# Designing a minibinder for ribosomal protein bS6

How can a small helical protein hold a surface that is partly oily and partly crowded with charge? The site on bacterial small ribosomal subunit protein bS6 combines a sheet bearing leucine and isoleucine with a helix rich in arginine and lysine. Nonpolar groups favor burial, while charged groups that leave water need partners. Every structure and outcome here is a computed prediction, and none comes from a laboratory measurement.

The target sequence is: MSVRKYELLFIVRPTLSDQEVAAFIEQVKGHIGNVGATLTQVQNLGRRQLAYEIDHVREGTYVLMHFEGNGVEIAELDRRLRVSDAVLRHIIIRIDEELKRAERMKRRRQRKAARRARAASRPAREGAKGKGGGGEEKA

The starting binder is: MTIQEKLERLTDASYDGFVDWLAENGYDERAFEDLDELYPAINKAVRIALLEDPDIDDPQKMLEIVKPELLRRIAQ

Structure prediction before any mutation:
Amino acid sequence: MSVRKYELLFIVRPTLSDQEVAAFIEQVKGHIGNVGATLTQVQNLGRRQLAYEIDHVREGTYVLMHFEGNGVEIAELDRRLRVSDAVLRHIIIRIDEELKRAERMKRRRQRKAARRARAASRPAREGAKGKGGGGEEKA
Amino acid sequence: MTIQEKLERLTDASYDGFVDWLAENGYDERAFEDLDELYPAINKAVRIALLEDPDIDDPQKMLEIVKPELLRRIAQ
């Protein structure tokens, strides 16, 4: 049976105290279990400044959770988070195929580099392209 | 477009744009053989950006948002 891995990220409003955030985190853990998913990780990332203002606030508590499921759980979990007054923003994404996508992109870049190498062997007068001293900045 | 599809599209575009930017600014392409670590880092940066502003849809804007974090990671 194929198990999918998901990440839930959400931002809790700054009006909640640390105790209220902890209680809300327990509530969200309950939601994950209630929709039939299996919680595997919870991380309170702490209060952080937002890149820009959301809903008249510029700060919130970031929380990360990982869970496993088969995909049918996502719509209901998403709905419960959307209706929660404590949540400024949330995102639920699938993370178990990330390495496969990374390898695909690596291979695509390798083919692109090979095409550029063939093109670069053509005109002697192509001019000074700004490739700079590539290797000297590897440190 | 689902948030998952947007995440994947913007991650791929940010990866291409950042690697192109590095090459144009003198970084050796062989230094990126471990790009498997770079792609996950870009994906995580895009997740945070979309968490804060789910309406971002322009690959160039996304790259500009995530580039500072990526450059900080390379400096380590």

Each mutant carries swaps in the binder and is compared with the reference, the best design up to that point, which is initially the starting binder.

## The first helix and its neighbors

What happens with Q4E and E29S? The binder's Gln4 rests on the target's Ile93 and Arg94 and hydrogen-bonds to the Arg94 backbone, while Glu29 has no lasting contact. The mutant is expected to reduce affinity sharply. Glu4 keeps the hydrogen bond but loses the packing, and the binder's Asp12 and Tyr39 lose their bonds to Arg101. A charge may sit poorly beside Ile93, though either swap could be responsible.

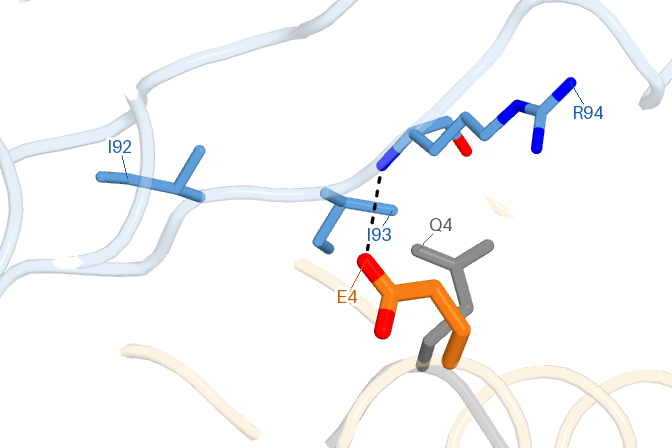
Q4E beside target Ile92, Ile93 and Arg94, with the old side chain gray, the new one orange and target residues blue. Throughout, dashed lines are the polar contacts of just the one model drawn; the text counts only contacts that most of the models share.

How do Q4W and D12Y fare? Besides Gln4, this replaces Asp12, which forms salt bridges with the target's Arg101 and Arg104 and touches Met105. The pair is predicted to be very damaging. No reliable binding arrangement emerges, so added bulk and lost charge are only plausible explanations.

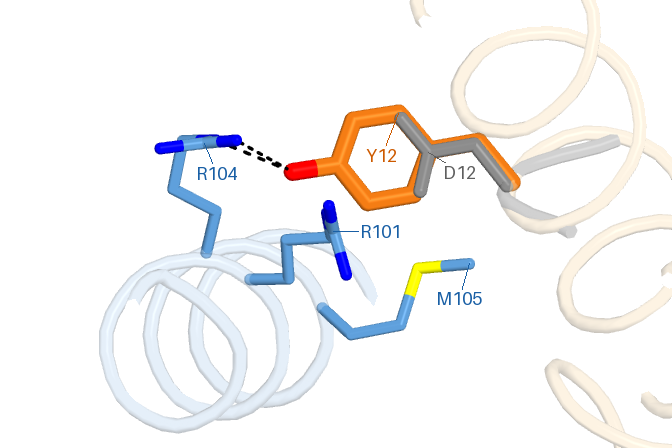
D12Y near target Arg101, Arg104 and Met105.

What about Y15H with Y39L? The binder's Tyr15 lies against target Met105 and Arg109, and Tyr39 covers Arg101, Ala102 and Met105, hydrogen-bonding to Arg101. The combination is predicted to be harmful. His15 keeps its neighbors and adds a hydrogen bond to Arg109, but Leu39 no longer reaches Arg101, which also loses its salt bridge to binder Glu8. Weaker engagement of that arginine may explain the cost.

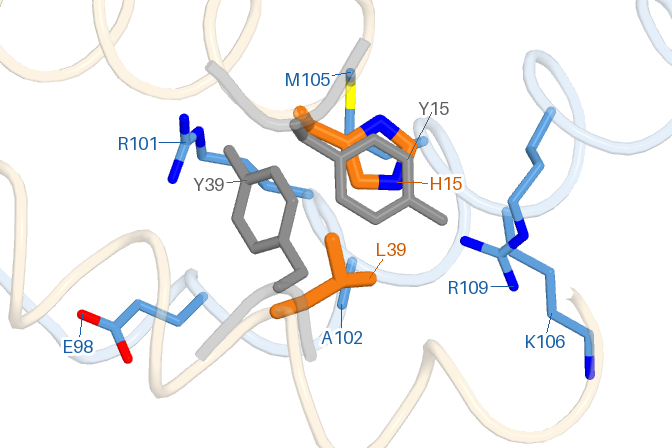
Y39L and Y15H along the target helix, including Arg101, Ala102, Met105 and Arg109.

What follows from E8K and Y27E? The binder's Glu8 pairs with target Arg101, whereas Tyr27 sits in a loop without a regular partner. A large reduction in affinity is expected. Neither new residue holds the target, the binder shifts, and its Gln4 and Leu7 lose contacts with Arg94 and Ile93, respectively. Repulsion between lysine and arginine is a likely contributor.

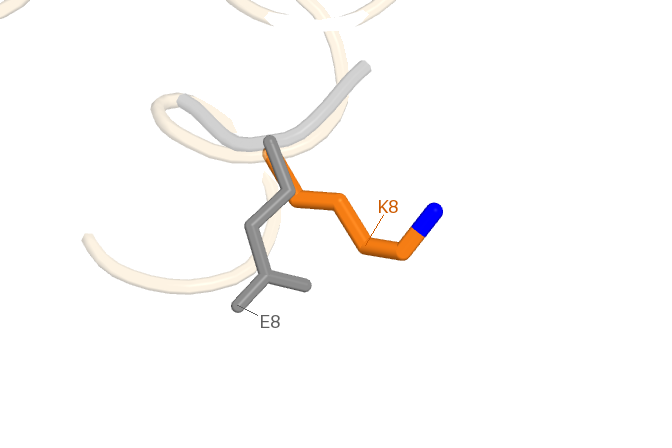
E8K, with the old binder laid onto the new pose and no target residue close enough to draw.

## The second helix and the target's sheet

What do Q4S and E52D do together? Gln4 lies on the target's Ile93 and Arg94. Glu52 hydrogen-bonds to target Tyr62 and the Ala51 backbone, and its own backbone bonds to target Tyr52. This mutant is predicted to be highly damaging. Ser4 only grazes the old partners, and Asp52 trades those bonds for packing on Tyr52 and a backbone bond to Arg89. Both side chains may be too short for their former roles.

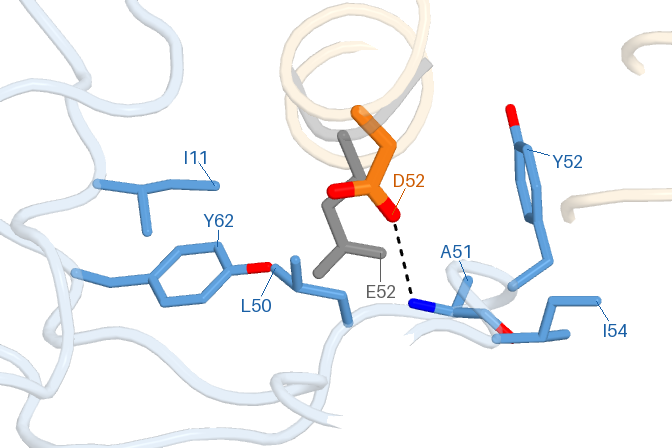
E52D near target Ala51, Tyr52 and Tyr62.

How does the binder respond to D20W, Y39W and E52W? Its Asp20 pairs with target Arg109 and Lys112, Tyr39 bonds to Arg101, and Glu52 bonds to Tyr62. Affinity is expected to fall steeply. The complex cannot be modelled with confidence. Tryptophans bring bulk and here remove negative charges, but no single swap can be blamed.

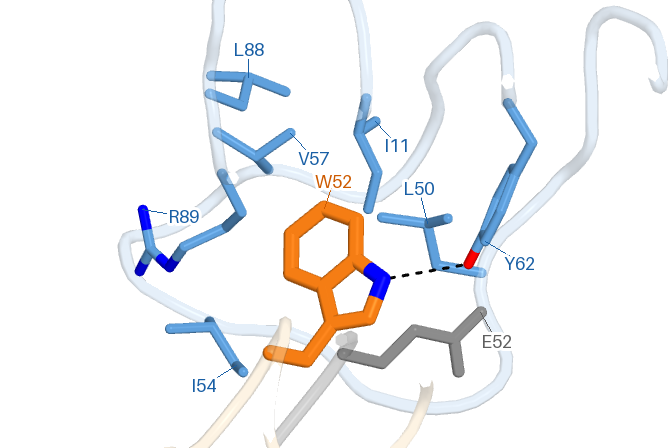
E52W among target residues including Ile11, Leu50, Tyr62 and Arg89.

What comes of A31F, P40K and R47N? The binder's Ala31 has no stable contact, Pro40 touches target Glu98, and Arg47 bridges Glu7 and Glu98 while resting on Ile93. The set is predicted to be damaging. Phe31 finds no partner, and Lys40 lies against Glu98 and Leu99. Asn47 hydrogen-bonds to Glu7 and still touches Ile93, but this short, neutral residue cannot form salt bridges, which probably matters in an acidic patch.

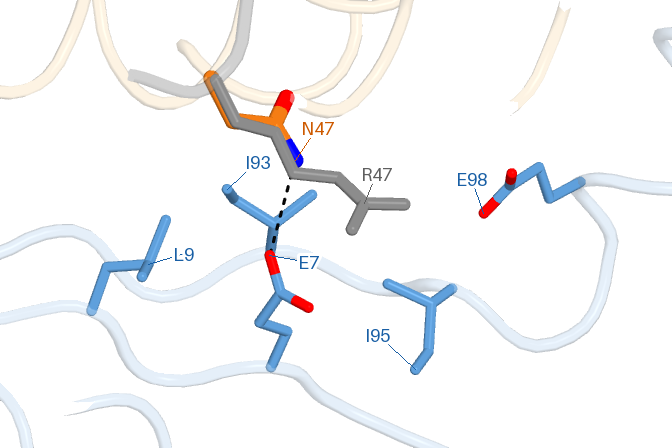
R47N near target Glu7, Ile93 and Glu98.

And L7I with N43G? The binder's Leu7 touches target Ile93, and Asn43 touches Glu98. These swaps are predicted to be tolerated, with about the same result as the reference, which stays in place. Ile7 preserves the nonpolar contact. Gly43 lets go of Glu98, but binder Tyr39 now reaches it, suggesting that the asparagine is dispensable.

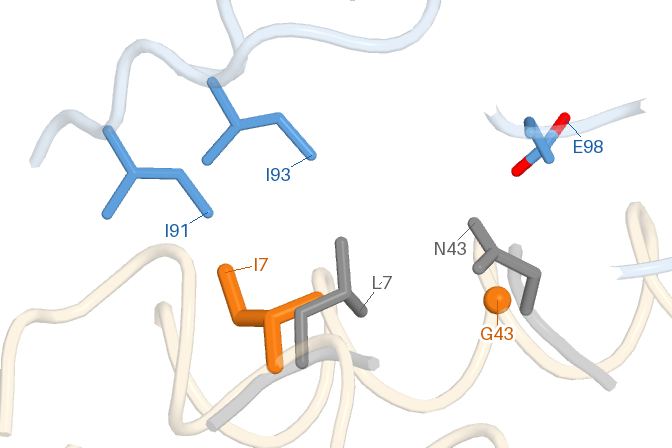
L7I and N43G with target Ile91, Ile93 and Glu98.

What is the effect of V19F, L51Y and E52M? Val19 touches target Arg109, and Glu52 bonds to Ala51, Tyr52 and Tyr62. The binder's Leu51 nestles among Leu9, Ile11, Tyr62, Arg89, His90 and Ile91. The prediction is that this mutant is very harmful. Phe19 still meets Arg109, but Tyr51 moves toward Glu7 and Ile93, and Met52 merely leans on Tyr62. The ring may fit the leucine's pocket poorly, and methionine cannot reproduce glutamate's hydrogen bonds.

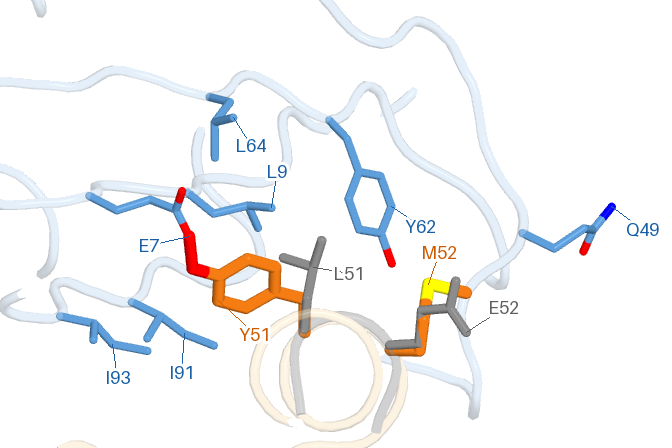
L51Y and E52M near target Glu7, Leu9, Tyr62 and Ile91, with the old binder laid onto the new pose.

## The rim and the pocket

What happens with E29Y and E33D? Neither binder glutamate has a persistent target contact. The pair is expected to reduce affinity greatly. The replacements find no partners either, yet the binder shifts and its first helix loses contacts with target Ile93 and Arg94. Local contacts do not explain why.

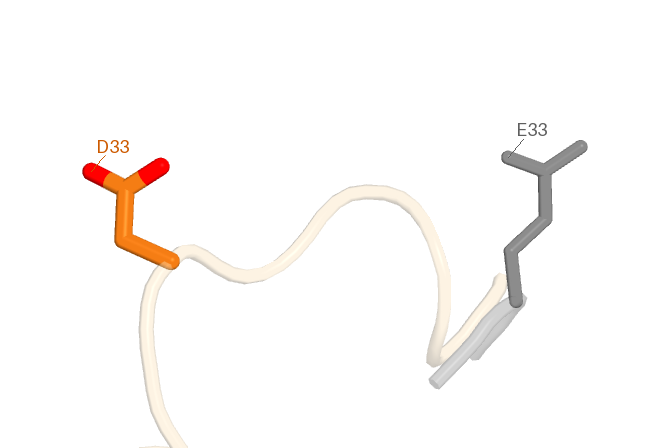
E33D, with the old binder laid onto the new pose and no target residue within drawing range.

How about D28Q, A31D and P40N? Of these binder positions, only Pro40 has a regular partner, target Glu98. Reduced affinity is expected. Gln28 and Asp31 stay unengaged, and Asn40 just brushes Arg101. The binder's Glu8 loses Arg101 and its Asp12 loses Met105, so the swaps may disturb how the helices sit.

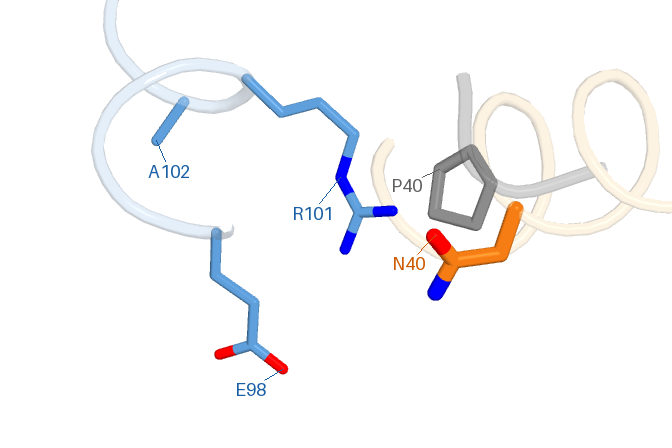
P40N near target Glu98, Arg101 and Ala102.

Where do I3F, D12Q and D53E lead? The binder's Ile3 touches target Ile91, Asp12 pairs with Arg101 and Arg104, and Asp53 contacts Tyr52. Together the swaps are predicted to be severely damaging. No dependable pose is found. Glutamine lacks the charge that suits those arginines, although the other swaps could also contribute.

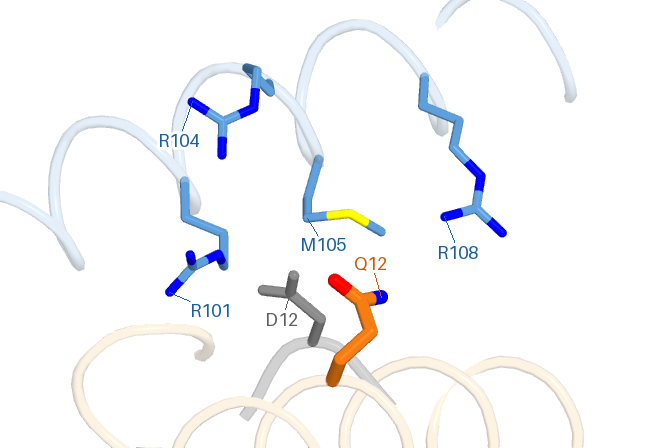
D12Q near target Arg101, Arg104, Met105 and Arg108.

What do E8A and L51M bring? Glu8 forms a salt bridge with target Arg101, and Leu51 fills the pocket around Leu9, Ile11 and Ile91. This mutant is predicted to be strongly harmful. Met51 keeps the pocket contacts and adds Phe10, while Ala8 hardly reaches Arg101. The missing salt bridge is the more visible cause, consistent with the E8K mutant, but methionine's flexibility could also cost something.

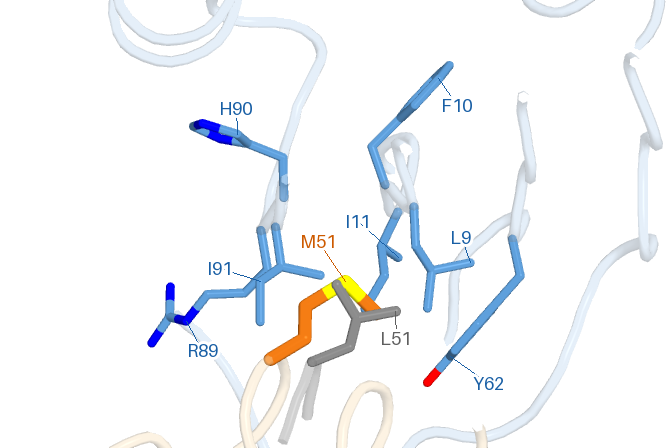
L51M in the target pocket that includes Leu9, Phe10, Ile11, Tyr62 and Ile91.

What results from Y15M, P40H and L51I? Tyr15 covers target Met105 and Arg109, Pro40 meets Glu98, and Leu51 occupies the sheet pocket. A major loss of affinity is expected. The binder has no convincing placement, leaving the cause uncertain. Isoleucine branches nearer the backbone than leucine, so even this modest swap might alter the fit.

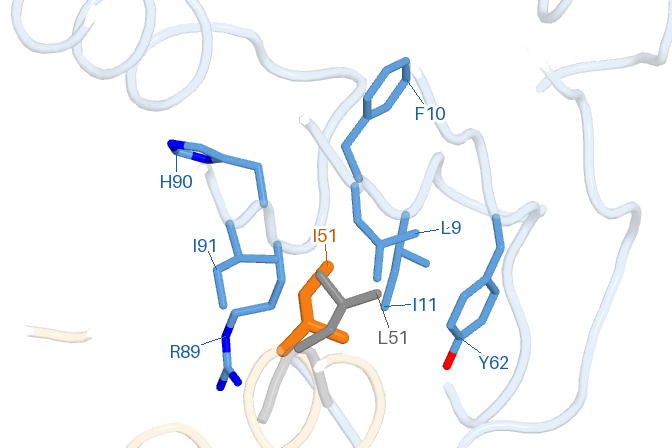
L51I with target residues including Leu9, Ile11, Tyr62 and Ile91.

How does D12Y fare alongside E24H? Asp12 bridges the target's Arg101 and Arg104, while Glu24 has no settled partner. The pair is predicted to be very damaging. Again no trustworthy pose emerges. Every mutant that has removed the charge at binder position 12 behaves this way, which points to a need for an acid there without isolating it.

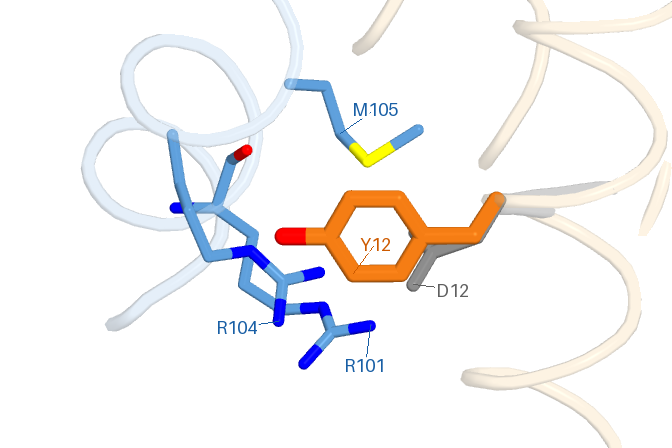
D12Y near target Arg101, Arg104 and Met105, with the mutant laid onto the earlier design's pose.

## Across the sheet and the basic helix

What happens with L7S and K44F? The binder's Leu7 rests on target Ile93, and Lys44 makes no consistent contact. This mutant is expected to enhance affinity, and it becomes the reference. Ser7 only skims Ile93, but Phe44 settles onto Leu9 and Leu64. The binder's Ile48 also reaches Tyr62, and its Tyr15 and Asn43 gain hydrogen bonds to Arg109 and Glu98, respectively. Covering more of the nonpolar sheet is the likely benefit, though the swaps are not tested apart.

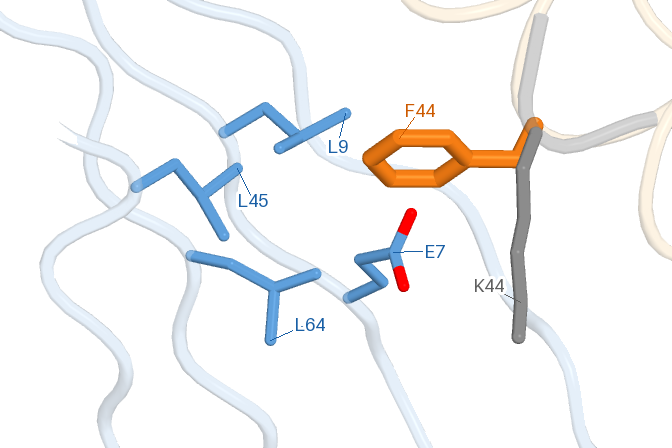
K44F near target Glu7, Leu9, Leu45 and Leu64.

What do D12E, S14V and N43G do to this reference? Here Asp12 pairs with target Arg104 and touches Met105, Ser14 has no fixed partner, and Asn43 hydrogen-bonds to Glu98. The combination is predicted to be advantageous, and all three swaps are carried forward. Glu12 bridges both Arg101 and Arg104, Val14 stays unengaged, and Gly43 scarcely meets Glu98. The longer acid plausibly helps by keeping the charge and extending its reach, although the credit cannot be divided.

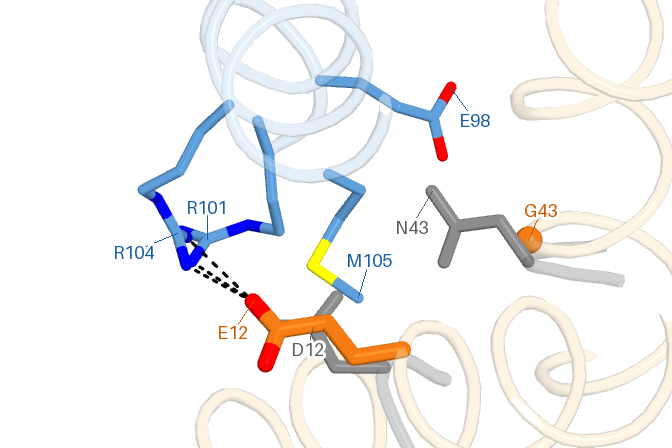
D12E and N43G with target Glu98, Arg101, Arg104 and Met105.

What about D16T with P40G? The binder's Asp16 pairs with target Arg108, and Pro40 now only grazes Glu98 and Leu99. The mutant is predicted to be harmful, so the reference stays. Thr16 has no partner, Gly40 makes little contact, and binder Asp36 loses Lys106 and Arg109. Lost charge pairing probably contributes, and glycine may also loosen the helix.

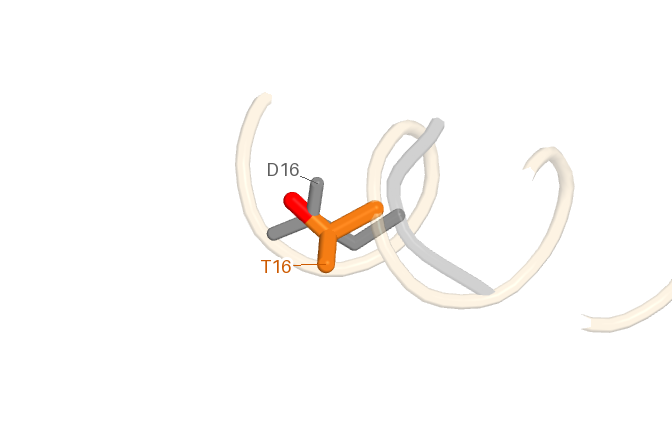
D16T, with the old binder laid onto the new pose and no target residue near enough to show.

## The whole interface

Which design comes out best? It carries L7S, D12E, S14V, N43G and K44F. Its interface is modelled with confidence, and it is predicted to be far more advantageous than the starting design.

Its sequence is: MTIQEKSERLTEAVYDGFVDWLAENGYDERAFEDLDELYPAIGFAVRIALLEDPDIDDPQKMLEIVKPELLRRIAQ

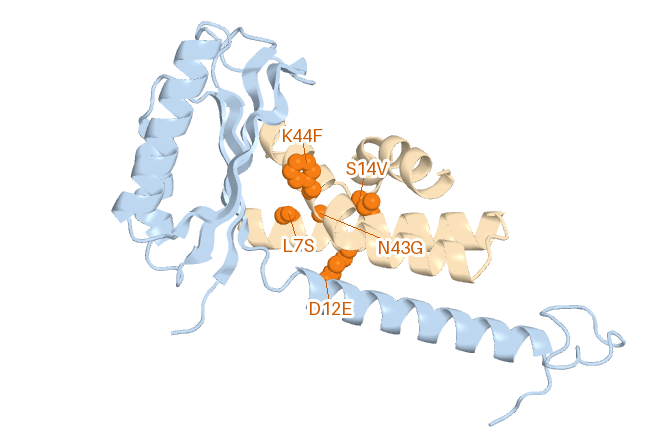
The final complex, with the target pale blue, the binder pale orange and side chains that differ from the start as orange spheres.

What does this target want from a binder? Along its basic helix, the predictions favor acids: binder Glu8 facing Arg101, Glu12 spanning Arg101 and Arg104, and Asp16 facing Arg108. The binder's Asp20, Glu29 and Asp36 extend the pairing to Lys112 and Arg109, while Tyr15 and Tyr39 cover Met105.

On the sheet, they favor nonpolar side chains of suitable shape, with binder Leu51 in the pocket and Phe44 over target Leu9 and Leu64. Around these, the binder's Arg47 supplies a long positive side chain for Glu7 and Glu98, Gln4 bonds to the Arg94 backbone, and Glu52 reaches Tyr62. Binder positions 7 and 43 appear more forgiving.

Because the swaps come in groups, these preferences remain inferences. The predictions argue against neutralizing or reversing the acids that face arginines, putting bulky rings at binder positions 4, 12, 51 or 52, and replacing Pro40. They also caution against assuming that a residue without a target contact is free to change.